The DUF3293 domain-containing protein from Alteromonadaceae presents a chemically mixed site. Its loops place a tryptophan and a valine among acidic side chains and open backbone groups, beside a helix bearing further nonpolar residues. A binder must cover the greasy surfaces while compensating the polar groups for any water it displaces.

Target sequence: MIDKTLTEIYKEAKYVVLRPNDSLQLKVGEHSSEVDELLIKNGTENAYFITPENPFSQSLCETENAFRHQRFLGILNDKSVPYVEGYGTDEDEVWGKERSYLLFSDDFECMQTLAAHFGQKGILQITIGQPVGLLMLGELRYKQVC

The starting design is a helical minibinder of 75 residues: SGKFEQLANLSPEQRKALNELVAARRKIKRKGSASQKDYDDLVKAFENFKRAFADNKDLLNRASKSHDEFIKAIQ

Structure prediction before any mutation:
């Protein structure tokens, strides 16, 4: 009955940052002092929540997504970008979890390029003291990266 | 996420099947338990979901895993 835009689906999704003893939920439009503490600990004003899985309008098999994770983590390690693992899922968890990463970086253009390279149309931007933001990446940015 | 993009572009039949599955899941979650009728309704909703998404095998494989996990959690 209700048609949702892509932006609304991203806003309503569940985003979880995994820690050894607990987890933190990120919600678009809400601020979390616990997430601010992670930013302070990692020494950045910003972090980005990005998945390398399932580019564009595709659902890929587990083997193909595993290769994408390997590539993604290789890039993070080469650039010395600190990260914490997490996942995103649709609001009702029908499609299951998408392995994701909270990346601590103040280099916005690098993070946009990384997300576009992996075919993602949306990422979260977390800025210290601010509500969790949603960045919808434009089609022109995909062309610039590819 | 390509999954979110797929959620944004469902046919009317796919949207209906998804909404019915979600409603069946949410009813059980609100109650904290599932009656036999609730269980049967959930199973039927997922069978309809599989028909509506028959052409998307990778999505069905992921949704079936999620469905099995939900079923196990309510037993």
């Amino acid at each position: 009955m209700i048609d949702k835009t892509l932006t609304e689906i991203y806003k309503e999704a569940k985003y979880v940052v995994l820690r050894p003893n607990d987890s933190l939920q990120l919600k678009v439009g809400e601020h979390s002092s616990e997430v601010d503490e992670l930013l302070i600990k990692n020494g950045t004003e910003n972090a980005y929540f990005i998945t390398p899985e399932n580019p564009f309008s595709q659902s890929l098999c587990e083997t193909e997504n595993a290769f994408r994770h390997q590539r993604f983590l290789g890039i993070l390690n080469d650039k010395s970008v600190p990260y914490v693992e997490g996942y995103g899922t649709d609001e009702d968890e029908v499609w299951g979890k998408e392995r994701s990463y909270l990346l601590f970086s103040d280099d916005f253009e690098c993070m946009q390029t990384l997300a576009a390279h992996f075919g993602q149309k949306g990422i979260l931007q977390i800025t210290i003291g601010q509500p969790v933001g949603l960045l919808m990446l434009g089609e022109l940015r995909y062309k610039q990266v590819c | 996420s390509g999954k979110f993009e797929q959620l944004a572009n469902l046919s009317p039949e796919q949207r209906k099947a998804l909404n019915e599955l979600v409603a069946a899941r949410r009813k059980i979650k609100r109650k904290g338990s599932a009656s036999q009728k609730d269980y049967d309704d959930l199973v039927k909703a997922f069978e309809n979901f599989k028909r509506a998404f028959a052409d998307n095998k990778d999505l069905l494989n992921r949704a079936s895993k999620s469905h099995d996990e939900f079923i196990k959690a309510i037993q």

Every structure and every verdict on binding here comes from computation, with no experimental measurement behind it. Each variant is made from, and compared with, the best design so far, called the working design. Edited residues always belong to the binder.

The first variant has leucine in place of Ala63 and is predicted to be neutral. In helix 4, the alanine only grazes target Val94, whereas leucine rests against target Trp95. Binder Lys3 and Arg25 lose hydrogen bonds to the target backbone, which may offset the added packing. The starting design is retained.

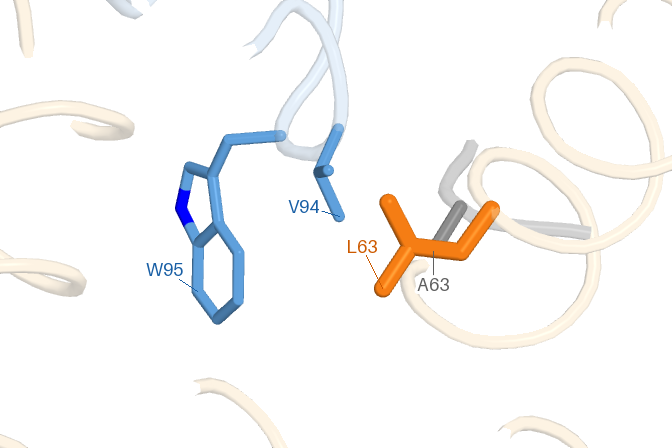
Leucine in place of Ala63 near target Val94 and Trp95, with the old side chain gray, the new one orange and target residues blue. In every panel, a dashed line is a polar contact in that particular model; only those that persist from model to model count as bonds in the text.

With asparagine in place of Arg15 and glutamate in place of Phe53, predicted affinity decreases sharply. Arg15, in helix 2, pairs with target Asp3 in the working design, and Phe53, in helix 3, lies against target Trp95. The variant cannot be placed reliably on the target. A carboxylate is plausibly a poor neighbor for the indole ring, but the effects of the edits cannot be separated.

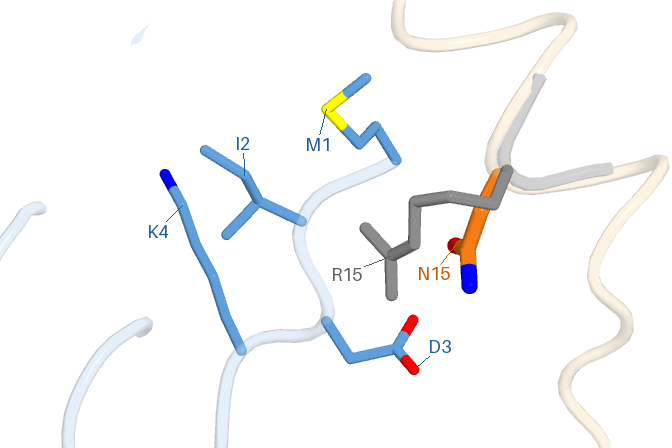
Asparagine in place of Arg15, overlaid on the earlier design's pose, near target Met1, Ile2 and Asp3.

Arginine in place of Leu18, together with alanine in place of Ser66, leaves the modelled interaction about as strong as before. Position 18 exchanges nonpolar contact with target Val94 and Trp95 for a salt bridge to target Asp92, while position 66 gives up a hydrogen bond to the backbone of target Glu93. The new charge pair may balance these losses. Neither edit is kept.

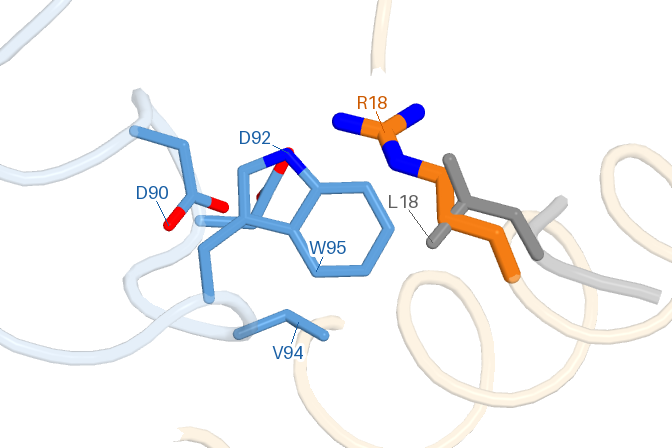
Arginine in place of Leu18, beside target Asp92, Val94 and Trp95.

Combining asparagine in place of Gln6 with methionine in place of Arg26 is predicted to be deleterious. Gln6 hydrogen-bonds to target Ser57 and Ser59, and Arg26 forms salt bridges with target Glu91 and Asp92. A shorter amide and a lost charge could weaken these links, although the variant's binding geometry is too uncertain to tell.

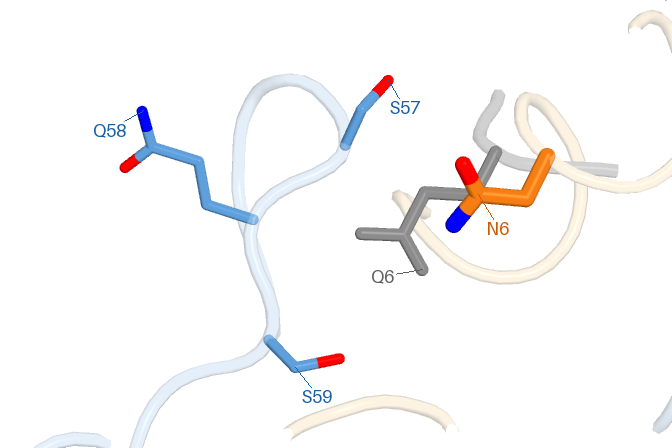
Asparagine in place of Gln6, with target Ser57, Gln58 and Ser59.

A variant with arginine in place of Leu7 and proline in place of Phe49 is inferior by the score. Both original residues touch target Trp95, with Leu7 also reaching target Ile9 and Phe49 target Val94. No dependable model of the new complex emerges. Charge in a nonpolar cluster could be responsible, as could proline's disruption of helix 3.

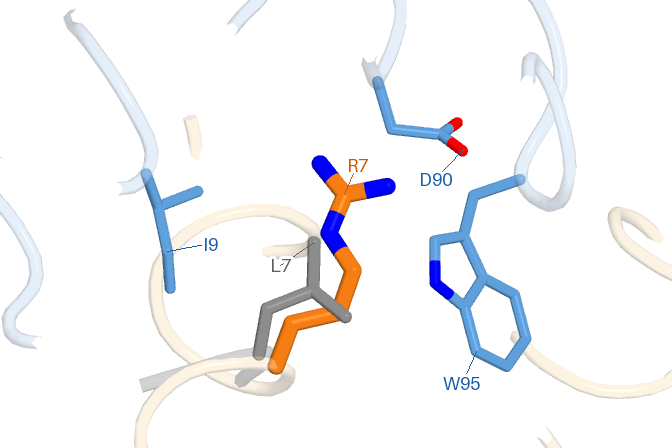
Arginine in place of Leu7, near target Ile9, Asp90 and Trp95.

Phenylalanine in place of Leu59 leaves predicted affinity essentially unchanged. Either side chain meets target Trp95 from helix 4, and the aromatic ring finds no additional partner, so leucine stays.

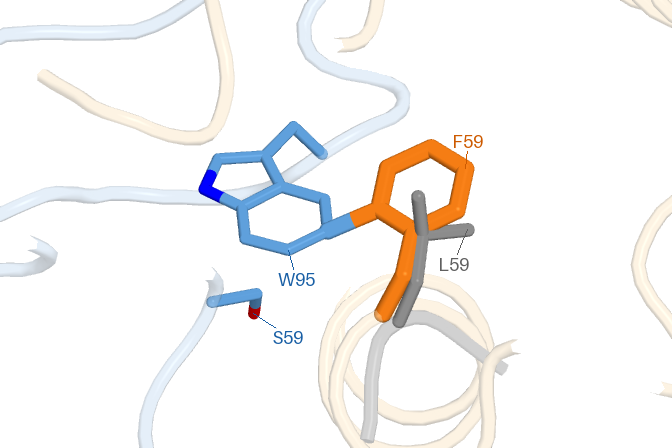
Phenylalanine in place of Leu59, beside target Ser59 and Trp95.

With arginine in place of Lys3, the modelled interface improves. This helix 1 lysine lies along target Trp95 and Glu98 and hydrogen-bonds to the Trp95 backbone. Arginine preserves these contacts and also bonds to the backbone of target Lys97. Its branched guanidinium can donate in several directions, which probably accounts for the gain. The edit enters the working design.

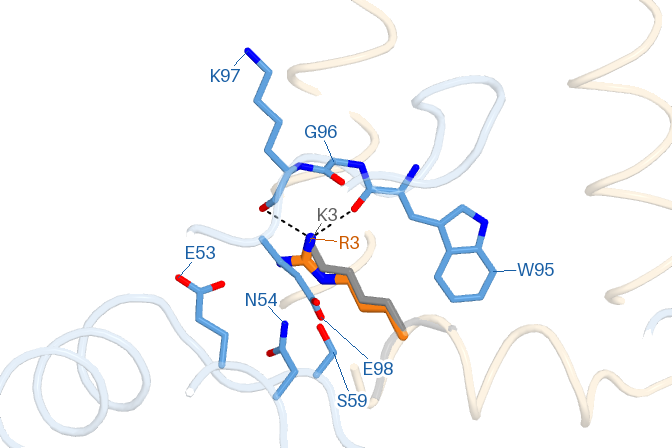
Arginine in place of Lys3, with target Trp95, Lys97 and Glu98.

Glutamate in place of Ala73 is predicted to have little effect. Neither residue makes lasting contact with the target from this late part of helix 4, and the edit is not adopted.

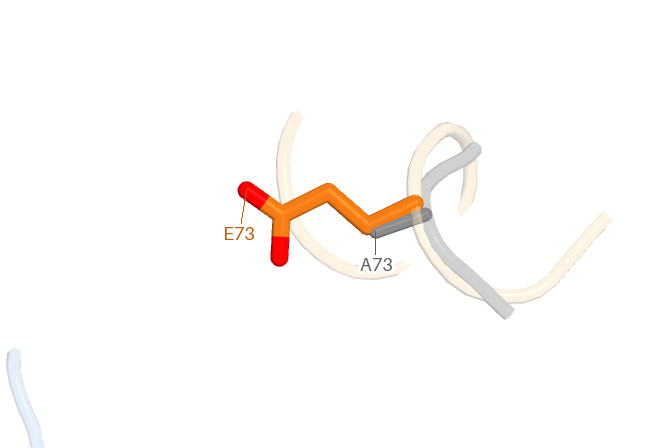
Glutamate in place of Ala73, with no target residue near enough to be drawn.

Alanine in place of Arg15 is about equal to the working design by the score. The salt bridge to target Asp3 disappears, leaving only a glancing contact with target Ile2. Either that bridge contributes little, or new contacts, including a salt bridge between binder Arg3 and target Glu98, compensate. Arg15 remains.

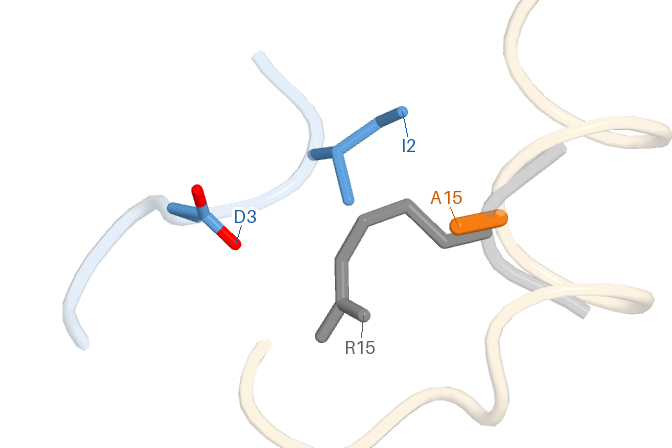
Alanine in place of Arg15, near target Ile2 and Asp3.

With phenylalanine in place of Glu5, predicted affinity holds steady. The glutamate sits against target Leu6 and Phe56, hydrogen-bonds to target Ser57 and pairs with target Lys121, whereas phenylalanine merely leans on Ser57. The backbone of binder Gly2 gains a bond to target Glu98, but the contacts do not fully explain why so much loss is tolerated. Glu5 is retained.

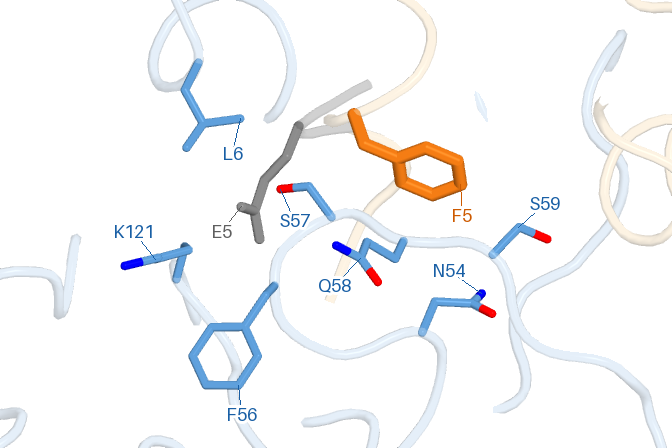
Phenylalanine in place of Glu5, among target Leu6, Phe56, Ser57 and Lys121.

Tryptophan in place of Arg3 makes the modelled interaction stronger. Arginine's bonds to the backbone of target Trp95 and Lys97 give way to an indole that fits against target Asn54, Thr89, Asp90 and Trp95, with a hydrogen bond to target Glu98. Binder Arg62 and Ala63 also settle against target Trp95, although some contacts near the binder's N terminus lapse. A broad ring with its own hydrogen-bond donor appears to suit this partly polar surface. Trp3 is carried forward.

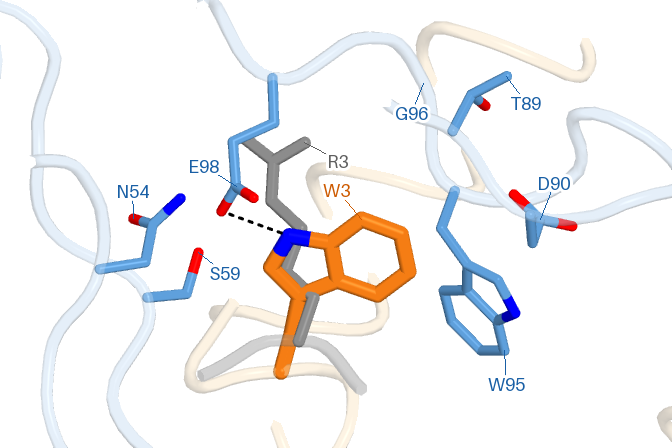
Tryptophan in place of Arg3, among target Asn54, Thr89, Asp90, Trp95 and Glu98.

Aspartate in place of Gln6 is predicted to be neutral. The shorter side chain loses the hydrogen bond to the backbone of target Ser57 and scarcely reaches that residue, suggesting that the bond is dispensable here. The working design keeps glutamine.

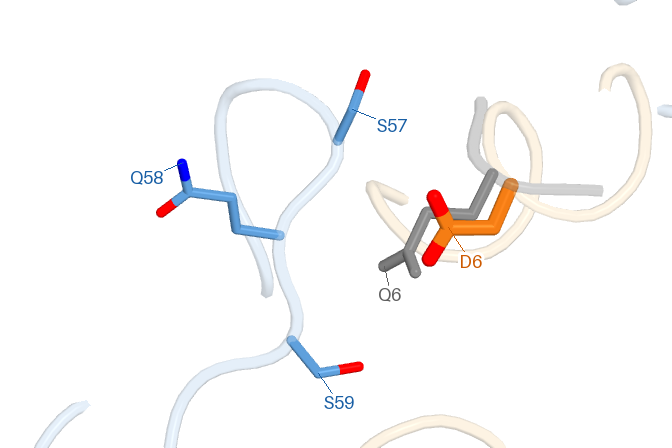
Aspartate in place of Gln6, beside target Ser57, Gln58 and Ser59.

With glutamate in place of Phe53 and tyrosine in place of Arg62, the modelled interface deteriorates. Position 53 still touches target Trp95, now with a charged side chain. Arg62 lies on target Trp95 and bonds to the backbone of Trp95 and Lys97, whereas tyrosine bonds to target Glu53 and Asn65 and rests on Lys97. Binder Trp3 also loses its hydrogen bond to target Glu98. Either edit could contribute, and both are discarded.

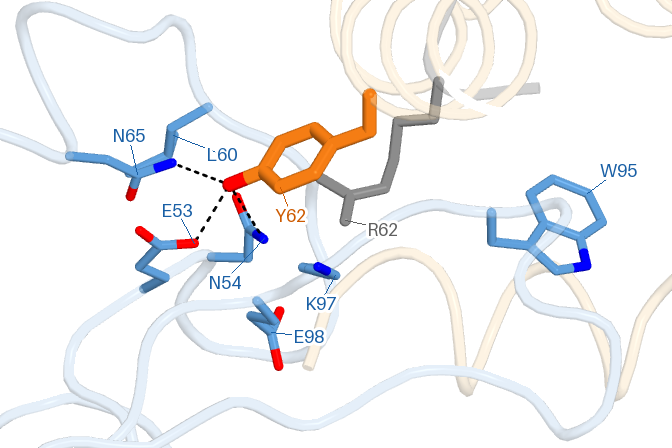
Tyrosine in place of Arg62, near target Glu53, Asn65, Trp95 and Lys97.

Leucine in place of Phe49, paired with lysine in place of Asp58, increases predicted affinity. Leucine maintains the contact with target Trp95, and lysine extends the reach of position 58 from target Ser59 to Leu60 as well. Binder Phe4 gains contact with target Thr89, and binder Leu21 with target Val94. Adjusted packing or a better charge match to the acidic target may help, but neither edit can be credited alone. Both join the working design.

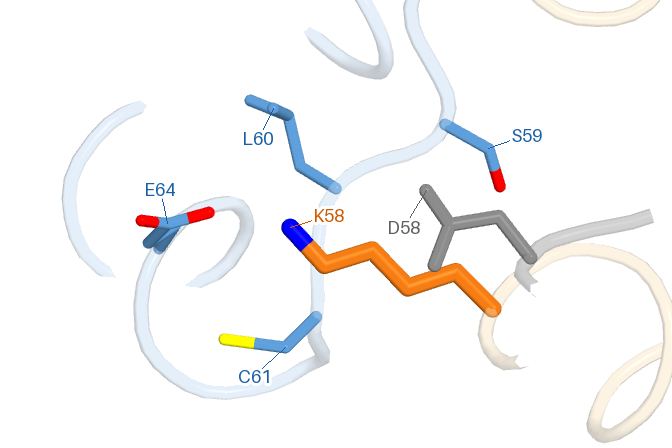
Lysine in place of Asp58, with target Ser59, Leu60 and Glu64.

Arginine in place of Lys58 makes no appreciable difference to the modelled interaction. It keeps lysine's contacts with target Ser59 and Leu60, reaches target Cys61 and bonds to the Ser59 backbone. These additions bring no evident advantage, so lysine stays.

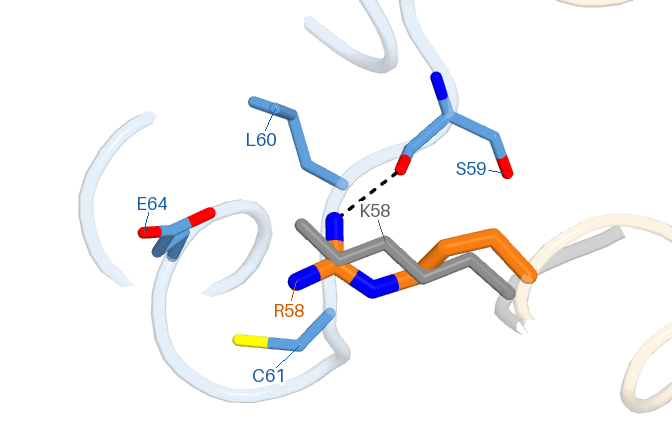
Arginine in place of Lys58, alongside target Ser59, Leu60 and Cys61.

With alanine in place of Arg62, the modelled interaction gets weaker. Alanine still touches target Trp95, but its methyl group cannot bond to the backbone of Trp95 and Lys97. Those bonds therefore seem important, and new ones from binder Ser1 and Gln6 apparently do not replace them. Arginine is retained.

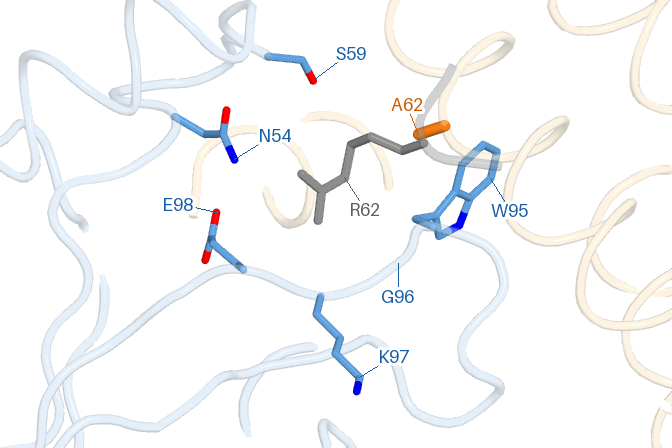
Alanine in place of Arg62, near target Trp95, Gly96 and Lys97.

Arginine in place of Ala8, combined with phenylalanine in place of Leu59, is predicted to be strongly deleterious. Ala8 touches only target Leu6, while arginine spreads over target Thr5, Leu6 and Ile9, and position 59 stays against target Trp95. Binder Ser1 loses its bond to target Gln120, and binder Gly2 and Trp3 lose their hold on target Asn54. Because Phe59 alone is neutral in an earlier design, the likelier cause is that the bulky arginine displaces helix 1, though a joint effect remains possible.

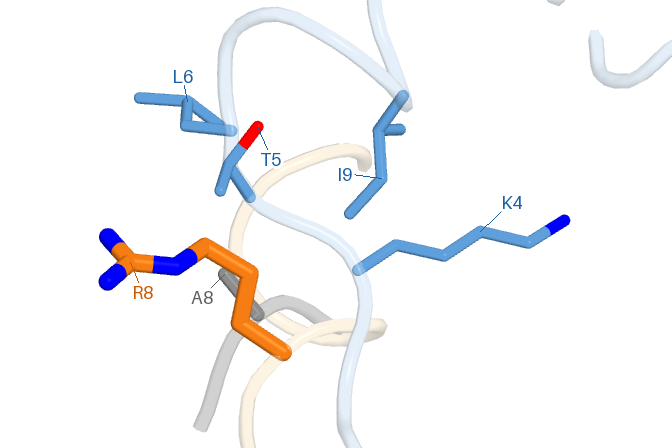
Arginine in place of Ala8, beside target Thr5, Leu6 and Ile9.

Tyrosine in place of Arg62, as a single edit, is far inferior by the score. The ring stays against target Trp95 but lacks arginine's backbone bonds, and binder Trp3 loses its contacts with target Asn54 and Glu98. This added disturbance may explain why tyrosine costs more than alanine. The edit is rejected.

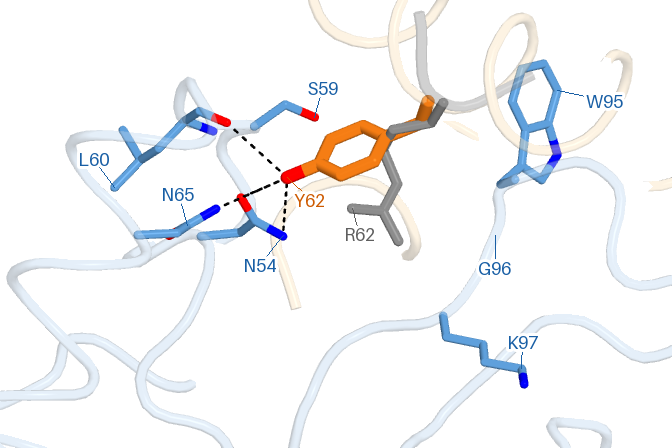
Tyrosine in place of Arg62, with target Asn54, Trp95 and Lys97.

The best design overall carries tryptophan in place of Lys3, leucine in place of Phe49 and lysine in place of Asp58. It is far superior to the starting design by the score, and its interface is predicted with confidence.

Final sequence: SGWFEQLANLSPEQRKALNELVAARRKIKRKGSASQKDYDDLVKAFENLKRAFADNKKLLNRASKSHDEFIKAIQ

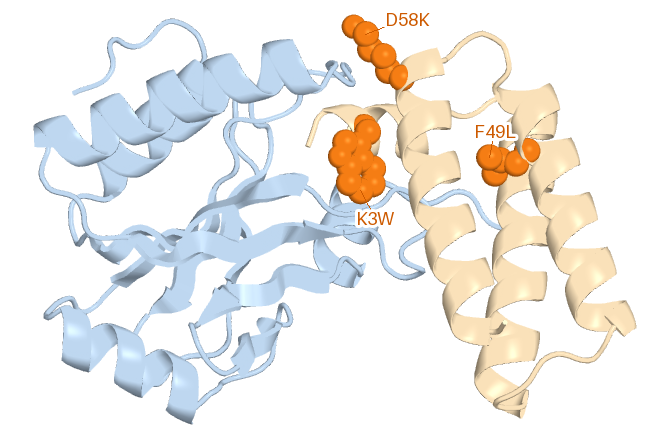
The final complex, with the target pale blue, the binder pale orange and the side chains that differ from the start as orange spheres.

The predictions favor a binder that surrounds target Val94 and Trp95 with nonpolar side chains, here at positions 7, 18, 21, 49, 53, 59 and 63, while hydrogen-bonding to the same loop. The clearest preferences are at binder position 3, where tryptophan combines broad packing with a bond to target Glu98, and position 62, where arginine reaches the backbone of target Trp95 and Lys97. Leucine at 49 and a positive residue at 58 are favored as a pair. Binder Ser1, Gly2 and Phe4 also line the modelled interface, although no variant tests them.

The predictions argue against replacing Arg62 with alanine or tyrosine. Less directly, since the evidence comes from paired edits, they discourage a bulky residue at 8, charge at 7 or 53, proline at 49, and shortening Gln6 while removing the charge at 26. The single edits tried at binder positions 5, 6, 15, 59, 63 and 73 change little, so gaining or losing a contact does not by itself imply a change in predicted affinity.